Designing a minibinder for a Candida SRPBCC domain-containing protein

Our target is an SRPBCC domain-containing protein from Candida: MPLVEAAILINTKPEVVRQFFLNYHNHQHWNPFIISINKWTNKESKELNIDDELQIDLRLKGTDNISTFYPRVLENNESEIQWIGCLINSWIFYGLHTFKFEIVDDDKTLFSQVEIFGGLLSYFFYLFGLYNKTRQSFIEMNEALKDQIENKLAE

We start from this minibinder: DRILSLSFSAKDEDGADIVLVALRDDDNGAYFLSRRDANEKTSTTERLTREEFLAKLKEYAKKYPYELNYRKDGEDYYLEDDGDFDFDEFDEDR

Here is the predicted structure of the unmutated complex.
Amino acid sequence: MPLVEAAILINTKPEVVRQFFLNYHNHQHWNPFIISINKWTNKESKELNIDDELQIDLRLKGTDNISTFYPRVLENNESEIQWIGCLINSWIFYGLHTFKFEIVDDDKTLFSQVEIFGGLLSYFFYLFGLYNKTRQSFIEMNEALKDQIENKLAE
Amino acid sequence: DRILSLSFSAKDEDGADIVLVALRDDDNGAYFLSRRDANEKTSTTERLTREEFLAKLKEYAKKYPYELNYRKDGEDYYLEDDGDFDFDEFDEDR
């Protein structure tokens, strides 16, 4: 099963990183990869709750196109946020996206993005470079997140 | 100059697919190897000395296909499965 991961060390505690990420209406201002996150369901809650359905706009590095996905939240806890989106259905193609917030040295965060691609088309898209563009997009986002958080801490 | 992303497509002891992710924190002189199993949601992260880190990178680059993104002289580069990349020389060019 194809897997893409990128990670970065951020010089603050995981809850700080997680709360910055969870200010999800703010992604359009700093995030080169996730252009927007909006809730379709349970809009009265400000939180991303399990089973909430989202509209997420993405831009892969090296493209001008914005792709829109409608994933469902699977987890949102102190150490990870996870959602799953399908093209048509999970037999054909799906993406399981996990953001991890792991503590390191008691005062730092290992922030990871992991995407697991599944379904019949997943191996086809591997051959056409989707996974490399996804990894590059994760790298670009991770650097932007680190810069935003660490620049604010230096202020 | 720095490594932005380095991952290896490896196998565990049972032959199952795993991804090894190499991480460098130059500000703190810290080096990490993170292991993720595609079938499990947990990961393990091992902190290494610089010497241990470079030795493992050289070993894994000979054993496993890898993808590398790095920045040199302000420009970003991408390499795939290049067994001849010199991880020692790259770090010394900082």
């Amino acid at each position: 099963m194809p897997l893409v991961e990128a990670a970065i060390l951020i010089n603050t505690k995981p809850e700080v990183v997680r709360q910055f990420f969870l200010n999800y209406h703010n992604h359009q201002h700093w995030n080169p990869f996730i252009i927007s996150i909006n809730k379709w369901t349970n809009k009265e809650s400000k939180e991303l709750n399990i089973d909430d359905e989202l509209q997420i706009d993405l831009r892969l590095k090296g493209t001008d196109n914005i792709s829109t996905f409608y994933p469902r939240v699977l987890e949102n806890n102190e150490s990870e946020i996870q959602w799953i989106g399908c093209l048509i259905n999970s037999w054909i193609f799906y993406g399981l996206h996990t953001f991890k917030f792991e503590i390191v040295d008691d005062d730092k965060t290992l922030f990871s993005q992991v995407e697991i691609f599944g379904g019949l088309l997943s191996y086809f898209f591997y051959l056409f470079g989707l996974y490399n563009k996804t990894r590059q997009s994760f790298i670009e986002m991770n650097e932007a997140l680190k810069d935003q958080i660490e620049n604010k801490l230096a202020e | 100059d720095r490594i932005l992303s380095l991952s290896f497509s490896a196998k565990d002891e049972d032959g199952a697919d795993i991804v090894l992710v190499a991480l460098r924190d130059d500000d703190n002189g810290a080096y990490f190897l993170s292991r993720r199993d595609a079938n499990e949601k947990t990961s393990t992260t091992e902190r290494l000395t610089r010497e241990e880190f470079l030795a493992k990178l050289k070993e894994y680059a000979k054993k496993y296909p890898y993808e590398l993104n790095y920045r040199k002289d302000g420009e970003d580069y991408y390499l795939e499965d290049d067994g001849d990349f010199d991880f020692d020389e790259f770090d010394e060019d900082r």

Every structure and change in binding here is computed, not measured.

Our first design makes the substitutions L4D, S7A and N69E. In binder strand 1, L4 grazes target I139 and E143, and S7 grazes target R135; in strand 5, N69 rests on I139. The variant is predicted to underperform the starting design and has no reliable placement. Perhaps new negative charges sit poorly beside the hydrophobic I139.

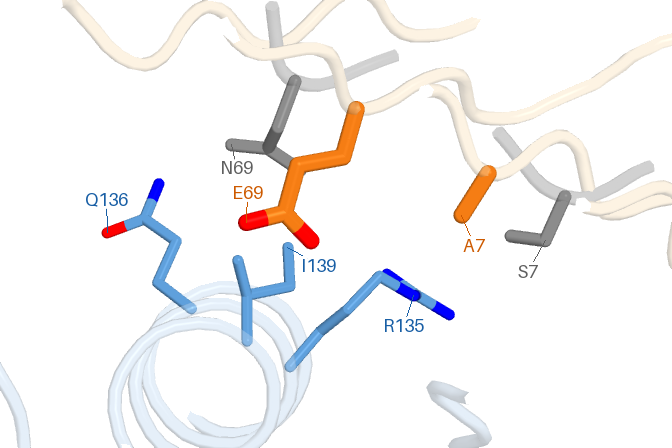
N69E and S7A are overlaid on the earlier pose near target R135, Q136 and I139, with old side chains gray, new ones orange and target residues blue. Only one of the repeated predictions is pictured each time, with dashes for its possible hydrogen bonds; the discussion ignores those that don't recur across predictions.

Next come R36E and N69H. R36, in strand 3, touches target L3 and V114 and forms a salt bridge with E5, while N69 meets target I139. Judged against the start, the predicted hold is looser. No dependable complex emerges, possibly because reversing the charge turns attraction to E5 into repulsion.

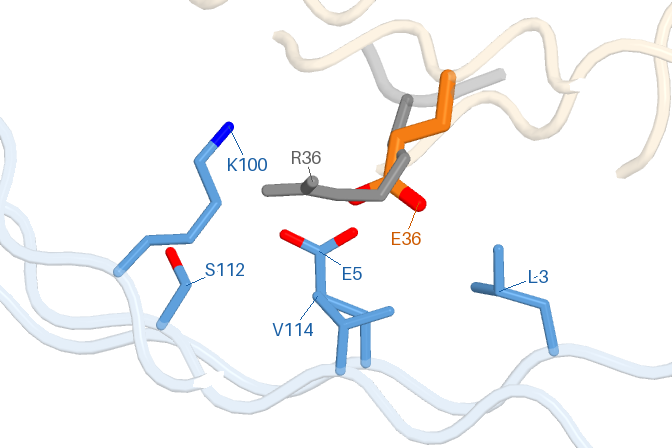
R36E is overlaid on the earlier pose near target L3, E5, K100 and V114.

Now take L23W and T42Q. L23, in strand 2, lies against target A7 and L110; T42, in strand 4, brushes target K100. The prediction: a worse binder. Its position is uncertain, and tryptophan may be too bulky for this hydrophobic patch.

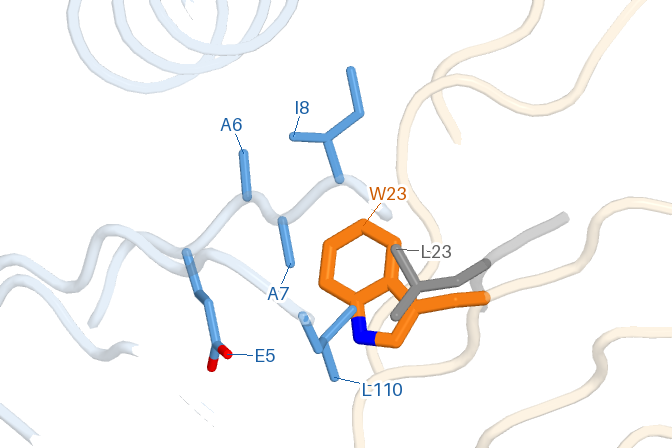
L23W is shown with target A7, I8 and L110.

We turn to N69F, R71Y and E80M. In strand 5, N69 touches target I139 and R71 pairs with target E143; binder E80 has no lasting contact. For this trio, modelled binding worsens. The binder finds no clear placement, perhaps because tyrosine cannot replace arginine's salt bridge.

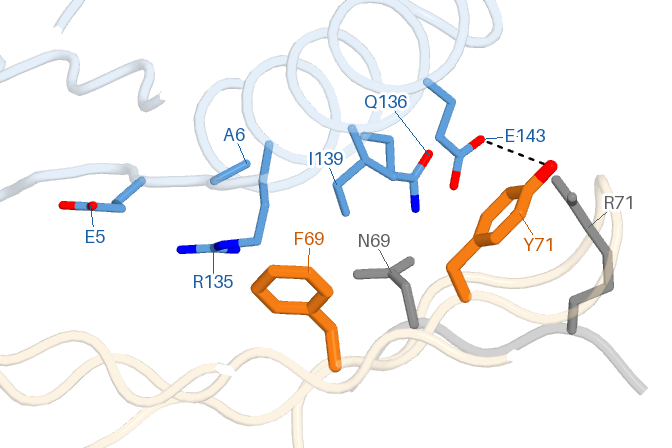
N69F and R71Y appear with target R135, I139 and E143.

Consider R2Y and Y78V. R2, in strand 1, also pairs with target E143, and Y78, in strand 6, leans on target N132. The variant is predicted to underperform the start, still the best design so far. Its contacts cannot be read reliably, but both substitutions may weaken the grip on the target's helical surface.

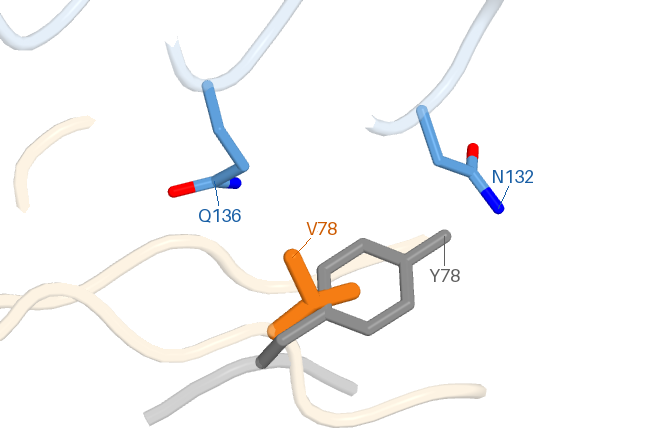
Y78V is shown with target N132 and Q136.

Next are F32Y and A38L. F32, in strand 3, covers target L9 and V104, while loop residue A38 skims target M1, L3 and I116. The predicted hold is firmer, and both substitutions carry forward. Y32 keeps those contacts and adds a hydrogen bond to target D105; L38 only brushes L3. Elsewhere some contacts lapse, while binder D27 gains a bond to target N11, and binder R36 to target E102 and S112. Tyrosine plausibly helps by keeping the ring and adding a hydroxyl, though we cannot separate the two substitutions.

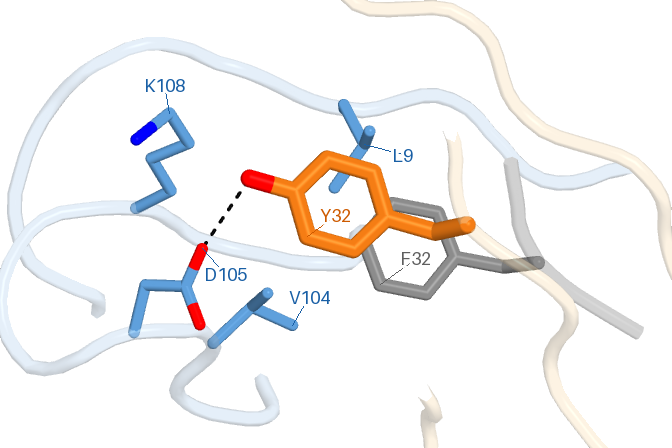
F32Y appears with target L9, V104, D105 and K108.

To that design we add V19I and D88E. V19, in strand 2, grazes target E5; D88, in helix 2, has no stable contact. The prediction: a better binder, so both stay. I19 lightly touches target L3 as well as E5, and E88 remains unengaged. Isoleucine may fill space better, but the contacts explain little.

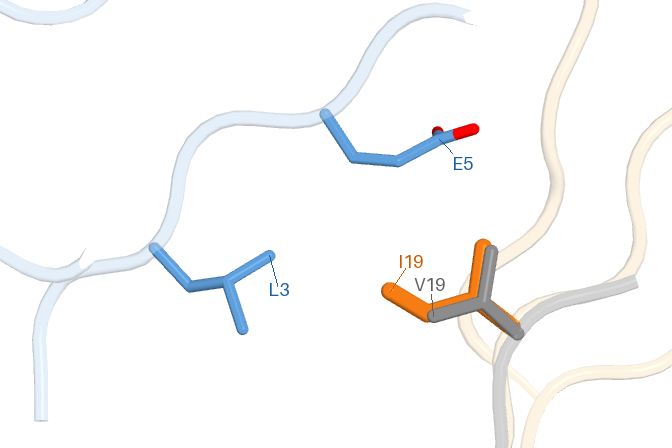
V19I is shown with target L3 and E5.

Now consider D27Y and E67D. Loop residue D27 hydrogen-bonds to target N11 and lies near the similarly charged E150; E67, in strand 5, pairs with target R135. Here, computed binding worsens sharply. Y27 touches N11 without the hydrogen bond, and D67 loses the salt bridge, probably because aspartate is too short. Either loss could matter.

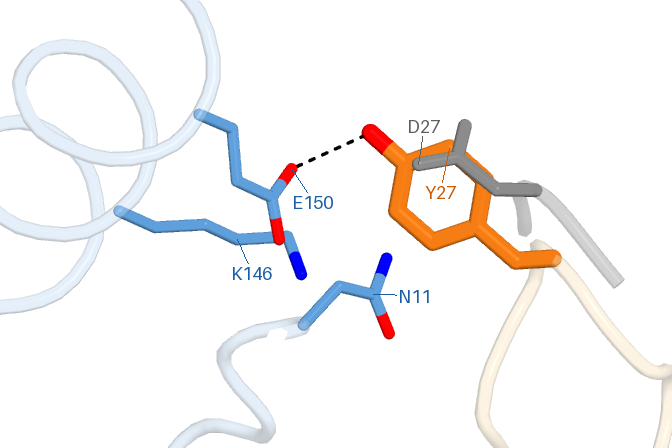
D27Y appears with target N11, K146 and E150.

Next we combine K41E and N69F. K41, in strand 4, makes a backbone hydrogen bond to target K100, and N69 rests on target I139. The variant is predicted to perform about like the best design so far, and neither substitution is kept. E41 retains the backbone bond but approaches the negative target E80. F69 spreads over target R135, Q136 and I139, while binder D76 loses its salt bridge to target K61. Gains and losses may cancel. Phenylalanine seems tolerable here, suggesting that R71Y or E80M contributed to the earlier setback.

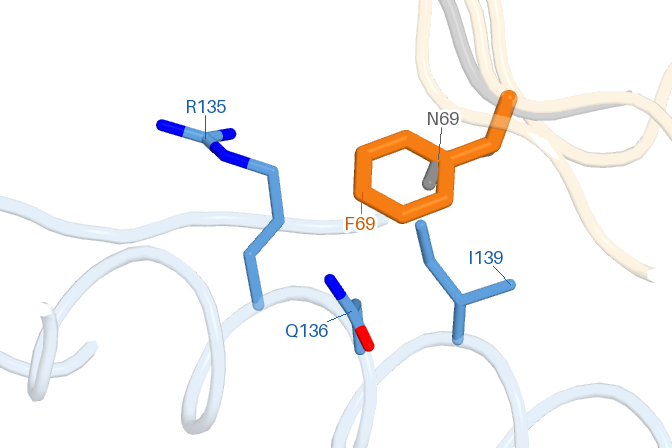
N69F is shown with target R135, Q136 and I139.

Take L23I and T45Y. L23 now contacts target L9 and L110, and T45, in strand 4, sits against target V104. Compared with the best design so far, the predicted hold is far looser. Without a trustworthy complex, we can only suspect that isoleucine's different branching or tyrosine's bulk spoils a close fit.

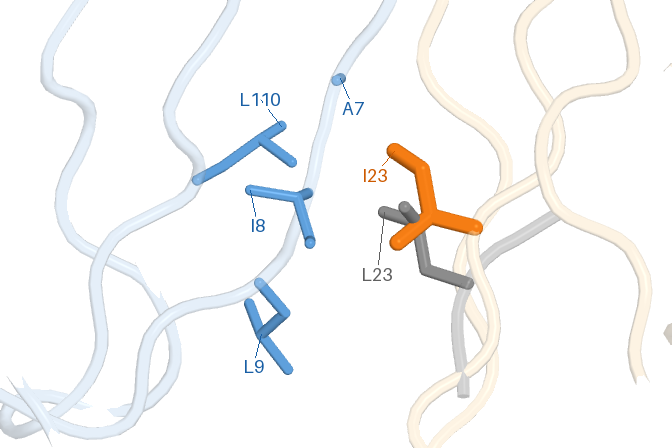
L23I appears with target A7, L9 and L110.

Then come R2I, V21L and S43A. R2 pairs with target E143, V21 in strand 2 skims target E5 and A7, and S43 in strand 4 hydrogen-bonds to target E102. The prediction: a much worse binder. Its placement is unresolved. Isoleucine and alanine cannot make those polar interactions, a plausible cause, although the larger leucine could also crowd the interface.

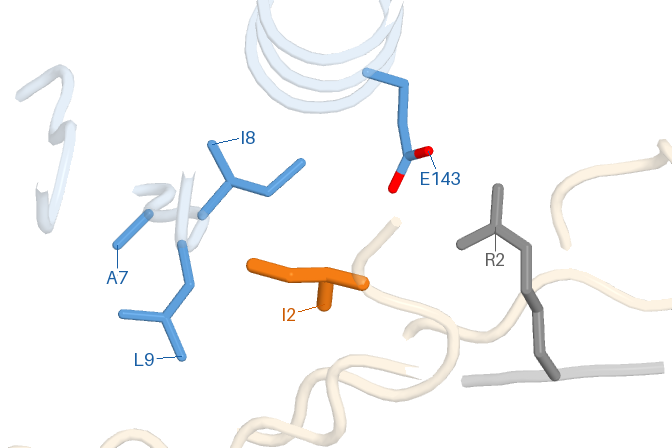
R2I is overlaid on the earlier pose near target A7, I8, L9 and E143.

We move to D25Y and K41I. D25, in strand 2, hydrogen-bonds to target N11 and pairs with target K108; K41 has its backbone bond to target K100. With these two, modelled binding worsens greatly, and no convincing arrangement appears. Losing the aspartate is the likelier cause, since position 41 has already tolerated a different side chain.

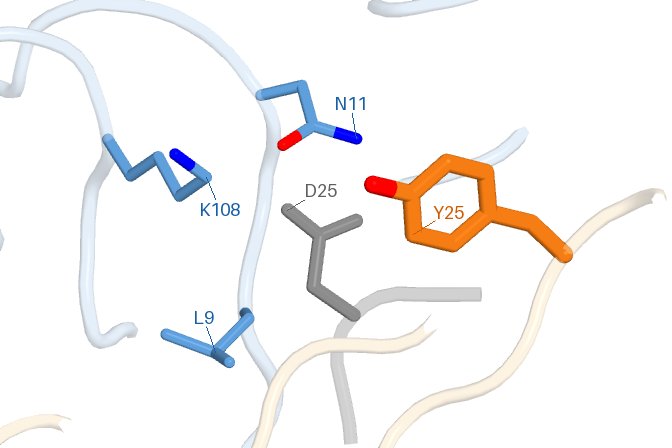
D25Y is overlaid on the earlier pose near target L9, N11 and K108.

Now try L4A and Y32F. L4 rests on target I139, and Y32 covers target L9 and V104 while bonding to D105. The variant is predicted to fall far short of the best design so far. The binder shifts: A4 loses contact, F32 meets target V104 and L110 without the hydrogen bond, and binder R2 parts from target E143. This fits an anchoring role for the hydroxyl, though trimming the leucine may matter as much.

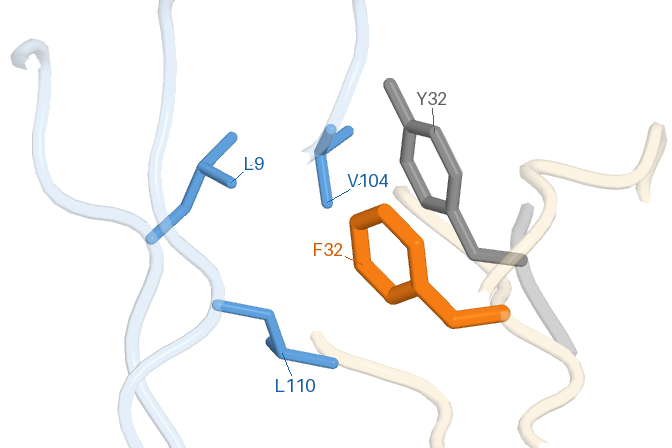
Y32F appears with target L9, V104 and L110, the earlier binder overlaid on the variant's pose.

Next are D14N, N28D and K41R. In the binder's loops, D14 has no lasting contact and N28 brushes target N11 and K108; K41 still bonds to target K100. The predicted hold is firmer, and all three carry forward. D28 forms a salt bridge with K108, N14 stays unengaged, and R41 only grazes target E80 and K100. Binder D27 also gains a salt bridge to target K146. A more acidic loop facing these lysines is the likely explanation, though no design isolates it.

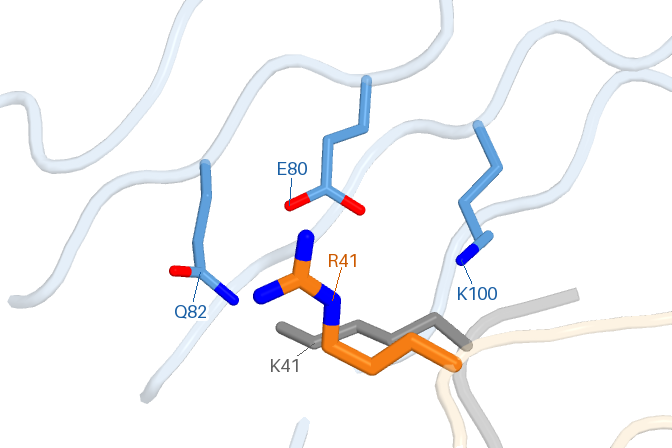
K41R is shown with target E80, Q82 and K100.

Consider D17P, Y60F and Y78F. D17 in strand 2 and Y60 in helix 1 make no stable contact, while Y78 leans on target N132. Here, predicted binding worsens sharply. None of the new residues engages the target, and the binder shifts, separating its R2 from target E143. Proline may distort the strand, or the missing hydroxyls may matter.

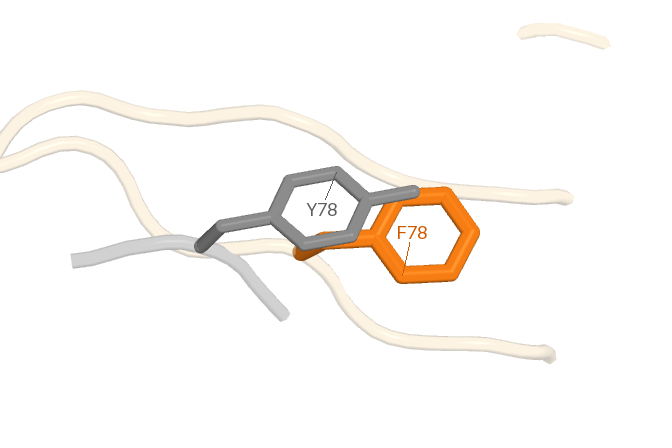
Y78F is shown with the earlier binder overlaid on the variant's pose.

The best design overall carries D14N, V19I, N28D, F32Y, A38L, K41R and D88E. It is predicted to bind far better than the start, with a confidently modelled interface: DRILSLSFSAKDENGADIILVALRDDDDGAYYLSRRDLNERTSTTERLTREEFLAKLKEYAKKYPYELNYRKDGEDYYLEDDGDFDFEEFDEDR

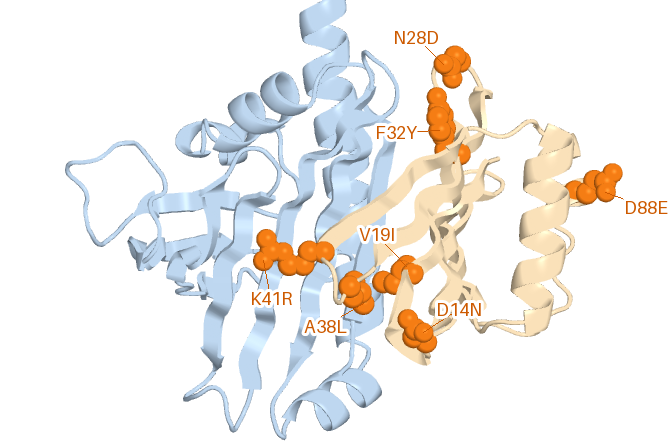
The final complex shows the target in pale blue, the binder in pale orange and the substituted side chains as orange spheres.

So what does this target want? Remembering that substitutions always came in groups, the predictions favor moderately sized hydrophobic residues against its strands: binder L23 on target A7 and L110, and binder I19 and L38 on target L3. They favor tyrosine at binder position 32, covering target L9 and V104 and bonding to D105, with the binder's small S43 and T45 meeting target E102 and V104.

They also favor matching charges. Binder aspartates 25, 27 and 28 face target N11, K108 and K146. On the helical surface, binder R2 and R71 pair with target E143, and binder E67 with target R135, while binder L4 and Y78 rest on target I139 and N132. The predictions argue against removing or shortening those charged partners, reversing the charge of binder R36, adding bulky rings at binder positions 23 and 45, and putting proline into a strand.